Designing a minibinder against the methyltransferase RsmD

Target, the 16S rRNA (guanine(966)-N(2))-methyltransferase RsmD from Bacillota: MRVISGDRRGMQLKAVPGQSTRPTTDKVKESIFNMIGPYFDGGMMLDLYGGSGSIGIEAISRGMSHAILVDKDKKAIDTINANVKQARYEDEIDVYRNDSERALKAIVKKEHQFALIFLDPPYKNHRLDKELLFIAENKLLEKNGIIVVEHAFDEPLQEQYEELMCIREERYGDTMISLFEWKEQSE

Starting minibinder, 69 residues: QRPLSASEAIAALAREAYRRGDIDLLHRLYRNRREFRPAGADDEVFEEIRAMIRRFHADWAKDLNEDDQ

Modelled complex:
């Protein structure tokens, strides 16, 4: 796995050791960033299931200013830290070990919004509906922000969670990428 | 009053951003620090901004890290 574009293009990234894996391939990552970018002019992002840190590092490489990466798995946290240090993004990326739901509750207390939120839970995680609803209820997404959800194609999401609307879905094998944004108001 | 130097103007902007919690602006200033060098900004102001960023994230760490590790 490598950084595909931006300031760190071509950098090789370590994988999380010993995980039963479904890593986002370079091709899937490239497709995601083509849909949401391909480049950014600042903005804060959140990845609740950081894994190796690949998505967060790519986002910063492509111009985002700040990333919050969360994972509950210690091996993932160690891998993210190693990759962030190699990328020299210690000042741009903050890494926290926690459960996604606890992290969301703590984040609400900080009163900040994100331009990009990533939800790529491990296999057999069925909390996506609850987390999307929580993000919507607490308005954690900026007005023009995007939520990217990676989920199994046979575990469909709802079209809408309060005012968050699924605006695009793309299938990559057994994986679906679903994009959510705030529902457009009629004016 | 005399005009602010580039370093003074950037420091004022950074302190206001820090006061109101605008971490994105702090990161933008630091990430683009080389673009301010032609205007005369020096490294000391950007080390102050880096310290602000670190202090901001240390405050986040108190709430975001799992306690039982």
């Amino acid at each position: 796995m490598r950084v595909i574009s931006g300031d760190r293009r071509g950098m090789q990234l370590k994988a999380v050791p010993g995980q039963s894996t479904r890593p986002t391939t370079d091709k899937v990552k490239e497709s995601i960033f083509n849909m949401i970018g391909p480049y950014f002019d600042g903005g804060m992002m959140l990845d609740l299931y950081g894994g190796s840190g690949s998505i967060g590092i790519e986002a910063i490489s492509r111009g985002m200013s700040h990333a919050i990466l969360v994972d509950k798995d210690k091996k993932a946290i160690d891998t993210i830290n190693a990759n962030v240090k190699q990328a020299r993004y210690e000042d741009e990326i903050d890494v926290y070990r926690n459960d996604s739901e606890r992290a969301l509750k703590a984040i609400v207390k900080k009163e900040h919004q994100f331009a990009l939120i990533f939800l790529d839970p491990p296999y057999k995680n069925h909390r996506l509906d609850k987390e999307l609803l929580f993000i919507a209820e607490n308005k954690l997404l900026e007005k023009n922000g995007i939520i990217v959800v990676e989920h199994a194609f046979d575990e469909p999401l709802q079209e809408q969670y309060e005012e968050l609307m699924c605006i695009r879905e793309e299938r990559y094998g057994d994986t679906m990428i679903s994009l959510f944004e705030w529902k457009e108001q009629s004016e | 009053q005399r005009p602010l130097s580039a370093s003074e103007a950037i420091a004022a902007l950074a302190r206001e951003a820090y006061r109101r919690g605008d971490i994105d602006l702090l990161h933008r200033l630091y990430r683009n620090r080389r673009e301010f060098r032609p205007a005369g900004a020096d490294d000391e102001v950007f080390e102050e901004i880096r310290a602000m960023i670190r202090r901001f994230h240390a405050d986040w760490a108190k709430d975001l890290n799992e306690d039982d590790q």

The site lay across several strands of the target and the neighbouring loops and helices. The binder's second helix faced loops bearing target Asp41, Ser65 and Asp91. Its third helix and tail ran past target Asp94, Tyr96 and Arg97, and met a helix bearing target Ile107 and Lys110. All structures and outcomes here were computed predictions, with no experimental test.

Round 1 introduced Asn65→Ile and Gln69→Phe into the binder's tail, and predicted affinity fell. Asn65 had rested against target Tyr96 and hydrogen-bonded to the backbone of target Arg97, while Gln69 had no lasting contact. The variant could not be placed reliably. Isoleucine's side chain cannot hydrogen-bond, which may have contributed.

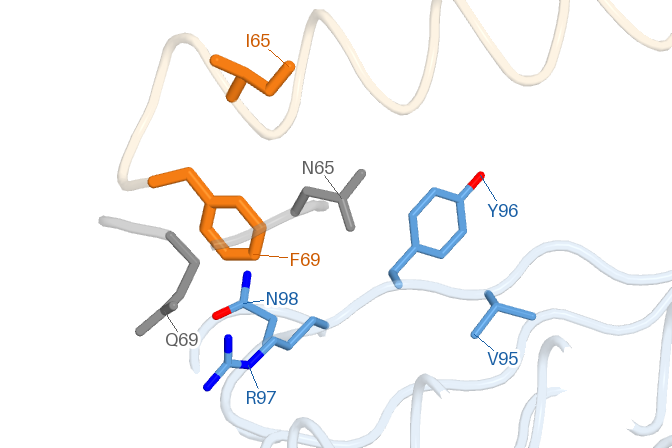
Gln69→Phe and Asn65→Ile laid onto the earlier design's pose near target Tyr96 and Arg97, with old side chains gray, new ones orange and target residues blue. Throughout, dashed lines are the polar contacts of just the one model drawn; the text counts only contacts that most of the models share.

Round 2 combined Arg31→Tyr, Ala61→Val, Asp63→Ala and Glu66→Asp. Predicted affinity fell below that of the start. Binder Arg31, Asp63 and Glu66 had formed salt bridges with target Asp7, Lys110 and Arg102, respectively. Removing or shortening those charged side chains may have been costly, but no dependable pose emerged to show it.

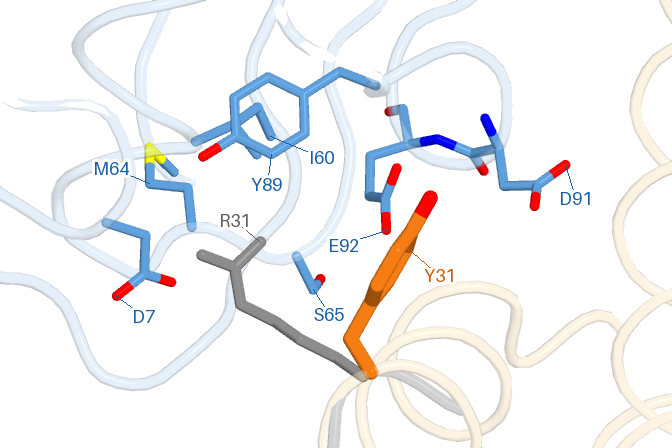
Arg31→Tyr laid onto the earlier design's pose, near target Asp7, Ile60 and Met64.

With His27→Tyr and Phe56→Tyr in round 3, predicted affinity fell. His27, in the second helix, had hydrogen-bonded to target His66 and the backbones of target Ser65 and Asp91, whereas Phe56 had no regular partner. The new pose was uncertain, but tyrosine may have been too bulky for that polar niche.

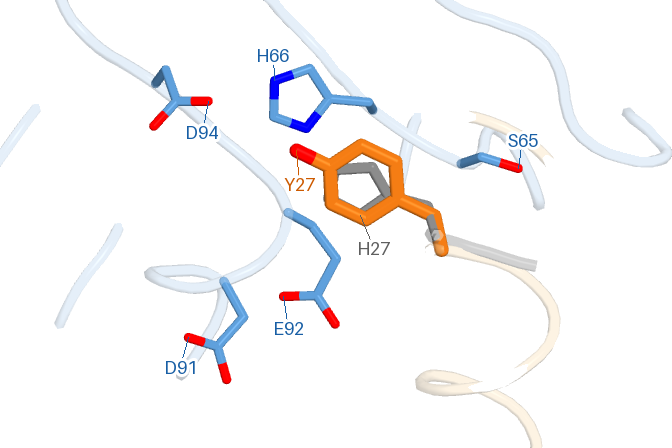
His27→Tyr beside target Ser65, His66 and Asp91.

Round 4 made Ala61→Tyr and Asp63→Lys in the third helix, and predicted affinity fell sharply. Ala61 had only grazed target Tyr96, and Asp63 had paired with target Lys110. No reliable pose was found, though repulsion between lysines and crowding by the new ring were both plausible causes.

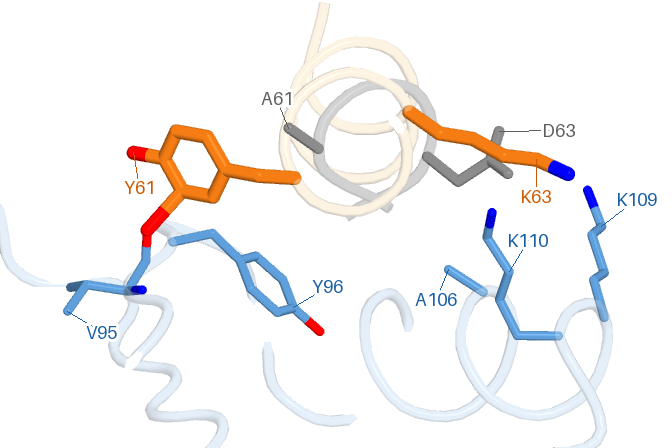
Asp63→Lys and Ala61→Tyr near target Tyr96 and Lys110.

Trp60→Val and Asp63→Ser, in round 5, brought a large fall in predicted affinity. Binder Trp60 had nestled among target Met44, Ile68, Lys110, His112 and Phe114. Valine probably could not fill that space, and serine lacked the charge to pair with Lys110. The variant's placement remained unresolved.

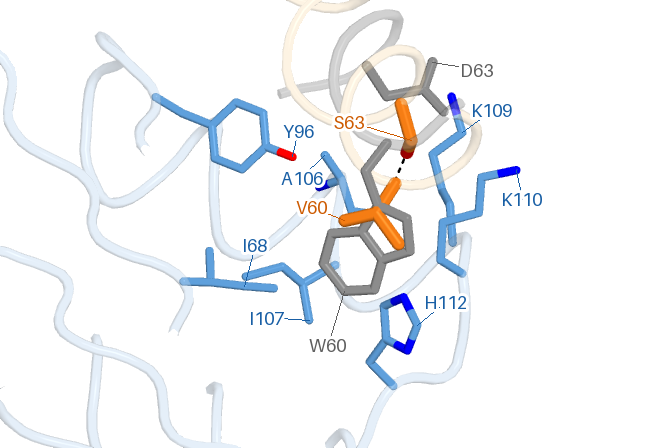
Trp60→Val and Asp63→Ser near target Ile68, Lys110 and His112.

Round 6 tried Asp24→His and Arg28→Pro in the second helix. Predicted affinity fell. His24 stayed against target Gly43, but Pro28 merely touched target Ser65, giving up arginine's salt bridge and hydrogen bond to target Asp41. Proline may also have distorted the helix.

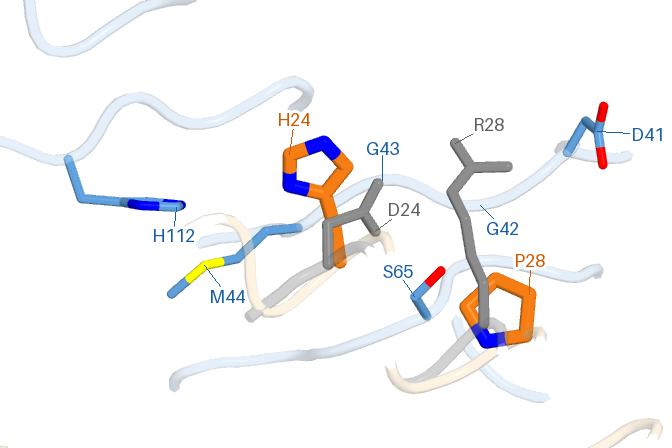
Asp24→His and Arg28→Pro beside target Asp41, Gly43 and Ser65.

Round 7 paired His57→Lys with Glu66→Val, and predicted affinity rose greatly. In the third helix, Lys57 replaced histidine's hydrogen bond to target Asp94 with a salt bridge, a natural match for that acidic spot. In the tail, Val66 lost the salt bridge to target Arg102 but kept the backbone hydrogen bond with target Arg97 and the contact with Asn98. Valine favors an extended backbone, which may have suited pairing with this strand. Either mutation could have driven the gain, and both were carried forward in the best design so far.

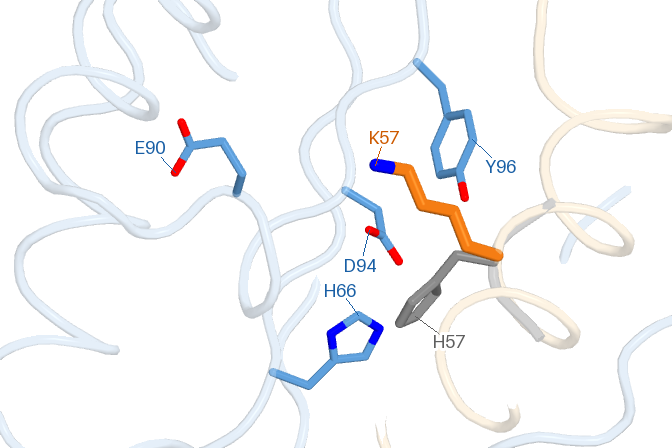
His57→Lys near target His66, Asp94 and Tyr96.

In round 8, Ile23→Leu, Arg28→Tyr, Ile53→Met and Arg54→Ile left predicted affinity about level with the best design so far. Leu23 touched target His66 instead of His112, and Tyr28 retained a hydrogen bond to target Asp41. Met53 leaned on target Asp91, while Ile54 lost the salt bridge to it. Gains and losses may have cancelled, and none of these mutations was kept.

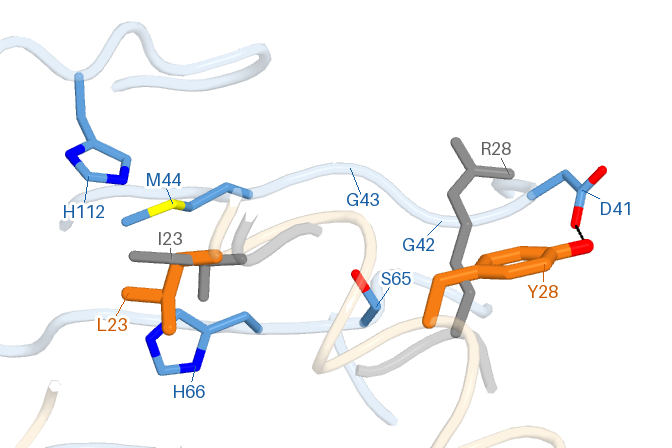
Arg28→Tyr and Ile23→Leu near target Asp41, His66 and His112.

Round 9 brought Arg31→Val, Leu64→Glu, Asn65→Trp and Val66→Tyr. Predicted affinity fell steeply. Binder Leu64 had sat on a hydrophobic patch of target Tyr96, Ala103, Ala106 and Ile107, where burying a charge should be unfavorable. That made glutamate a likely contributor, but four mutations and no trustworthy pose left the cause open.

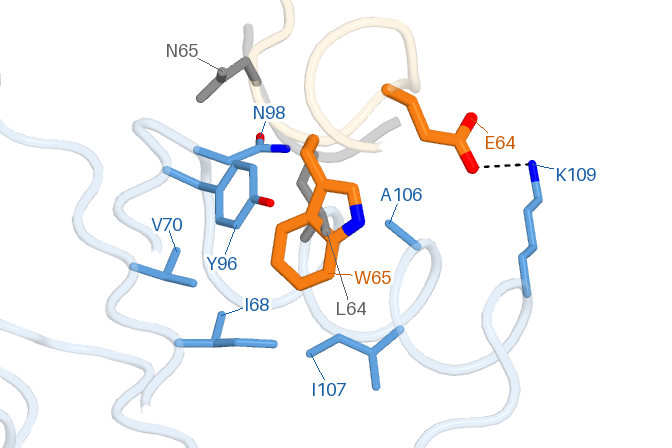
Asn65→Trp and Leu64→Glu near target Tyr96, Ala106 and Ile107.

Round 10 made Asp24→Thr, Arg31→Lys, Glu35→Arg and Asn65→Asp, and predicted affinity rose. Thr24 kept the hydrogen bond to the backbone of target Gly43 and lay against Gly42 and Ser65, while Asp65 preserved asparagine's contacts. Lys31 lost arginine's links to target Asp7, Ile60 and Met64, and position 35 still had no lasting partner. The contacts did not readily explain the gain, though a more positive second helix might have suited the target's acidic loops. All four mutations were retained.

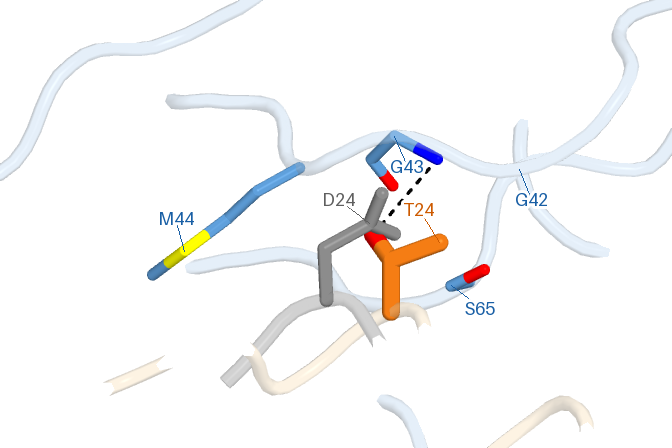
Asp24→Thr beside target Gly42, Gly43 and Ser65.

After Tyr30→Trp and Pro38→Ala in round 11, predicted affinity rose. Tyr30 had lacked a stable contact in the preceding design, whereas the larger Trp30 reached target Asp91 and Glu92 and hydrogen-bonded to the latter. An indole offers both a broad face and an NH donor suited to a carboxylate. Ala38 made no lasting contact but may have steadied the second helix, where Lys31 now bonded to the backbone of target Ile60. Both mutations joined the best design so far.

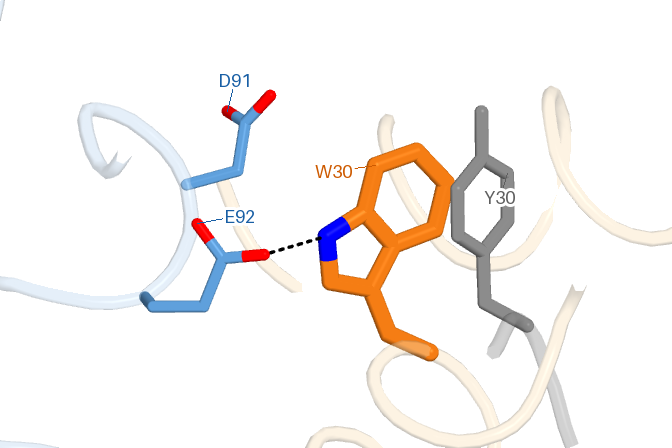
Tyr30→Trp beside target Asp91 and Glu92.

Round 12 tried Lys31→Arg and Ala39→Leu, and predicted affinity held about steady. Arg31 recovered its salt bridge to target Asp7 and its hydrogen bond to the backbone of target Met64, while Leu39 found no consistent partner. Those extra polar contacts apparently added little, and neither mutation was adopted.

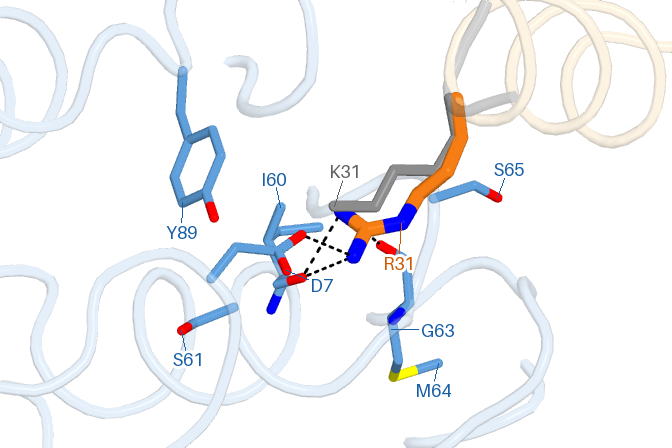
Lys31→Arg near target Asp7, Ile60 and Met64.

Round 13 introduced Ile23→Pro and Arg54→Asp. Predicted affinity fell far below the best design so far. Pro23 kept contact with target His112 but lost Met44, and Asp54 forfeited the salt bridge to target Asp91. Losing that bridge had been tolerated in round 8, so charge repulsion or proline's effect on the second helix seemed likelier causes.

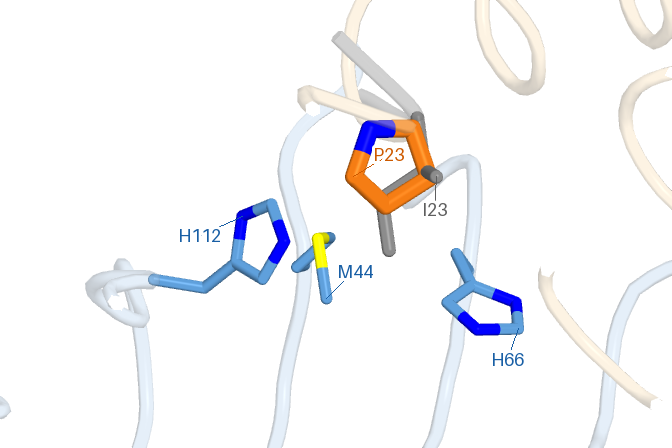
Ile23→Pro near target Met44, His66 and His112.

With His27→Phe and Val66→Leu in round 14, predicted affinity fell heavily. Leu66 reproduced valine's contacts. Phe27 added contact with target Met44 but lost the hydrogen bond to target His66, and binder Trp30 parted from target Glu92. Together with round 3, this suggested that position 27 preferred histidine to larger rings, although neither round changed it alone.

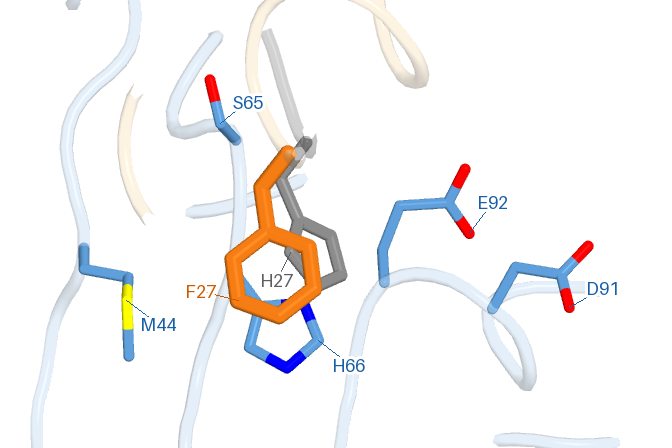
His27→Phe near target Met44, Ser65 and His66.

Round 15 combined Lys57→Tyr and Val66→Thr, giving a large fall in predicted affinity. Tyr57 spread over target Met44, His66 and Ile68 but offered no positive charge to target Asp94. Thr66 kept the backbone pairing with target Arg97. Elsewhere, binder Arg28 and Lys31 lost hydrogen bonds to the target backbone, so the added bulk may have displaced the second helix.

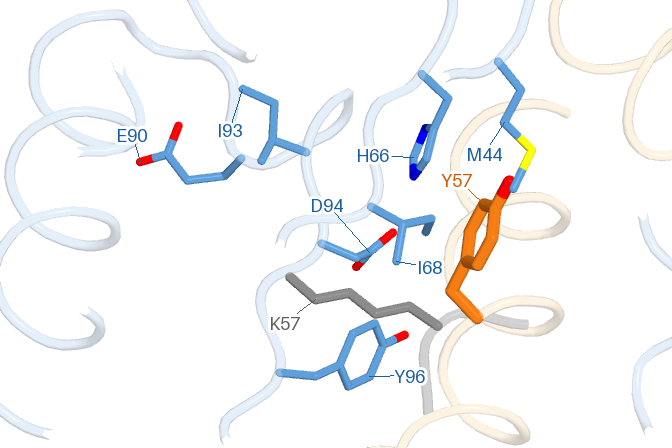
Lys57→Tyr among target Met44, His66, Ile68 and Asp94.

The best design overall came from round 11, with predicted affinity far above the start. It carried Asp24→Thr, Tyr30→Trp, Arg31→Lys, Glu35→Arg, Pro38→Ala, His57→Lys, Asn65→Asp and Glu66→Val.

Final sequence: QRPLSASEAIAALAREAYRRGDITLLHRLWKNRRRFRAAGADDEVFEEIRAMIRRFKADWAKDLDVDDQ

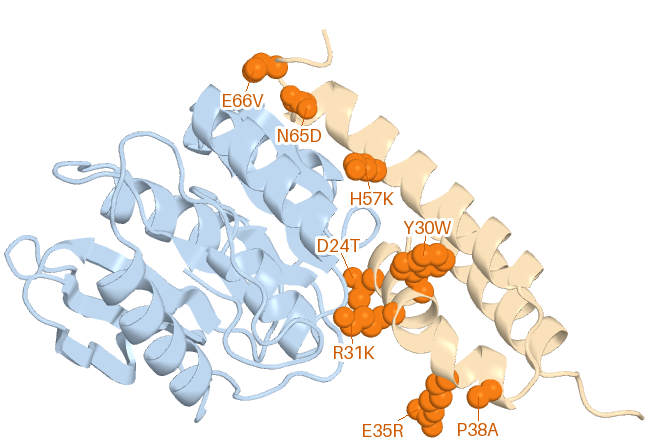
The final complex, with the target pale blue, the binder pale orange and side chains that differ from the start as orange spheres.

The predictions favored hydrophobic anchors flanked by complementary charges, although no mutation was tried alone. Binder Trp60 supplied a large ring against target Met44 and Ile68, and Leu64 a nonpolar side chain against target Tyr96 and Ile107. Binder Arg50, Arg54 and Lys57 faced target Asp91 and Asp94, while binder Asp59 and Asp63 met target Lys110. On the second helix, the preferred side chains could both pack and hydrogen-bond: His27 at target His66, Arg28 at the target's Asp41 loop and Trp30 at target Glu92. The tail fared best with a small polar residue at 65 and valine at 66, alongside target Arg97.

The predictions disfavored binders that shrank Trp60, put a charge at 64, reversed the charge at 54 or 63, placed proline at 23 or 28, or set larger aromatic rings at 27, 57 or 61.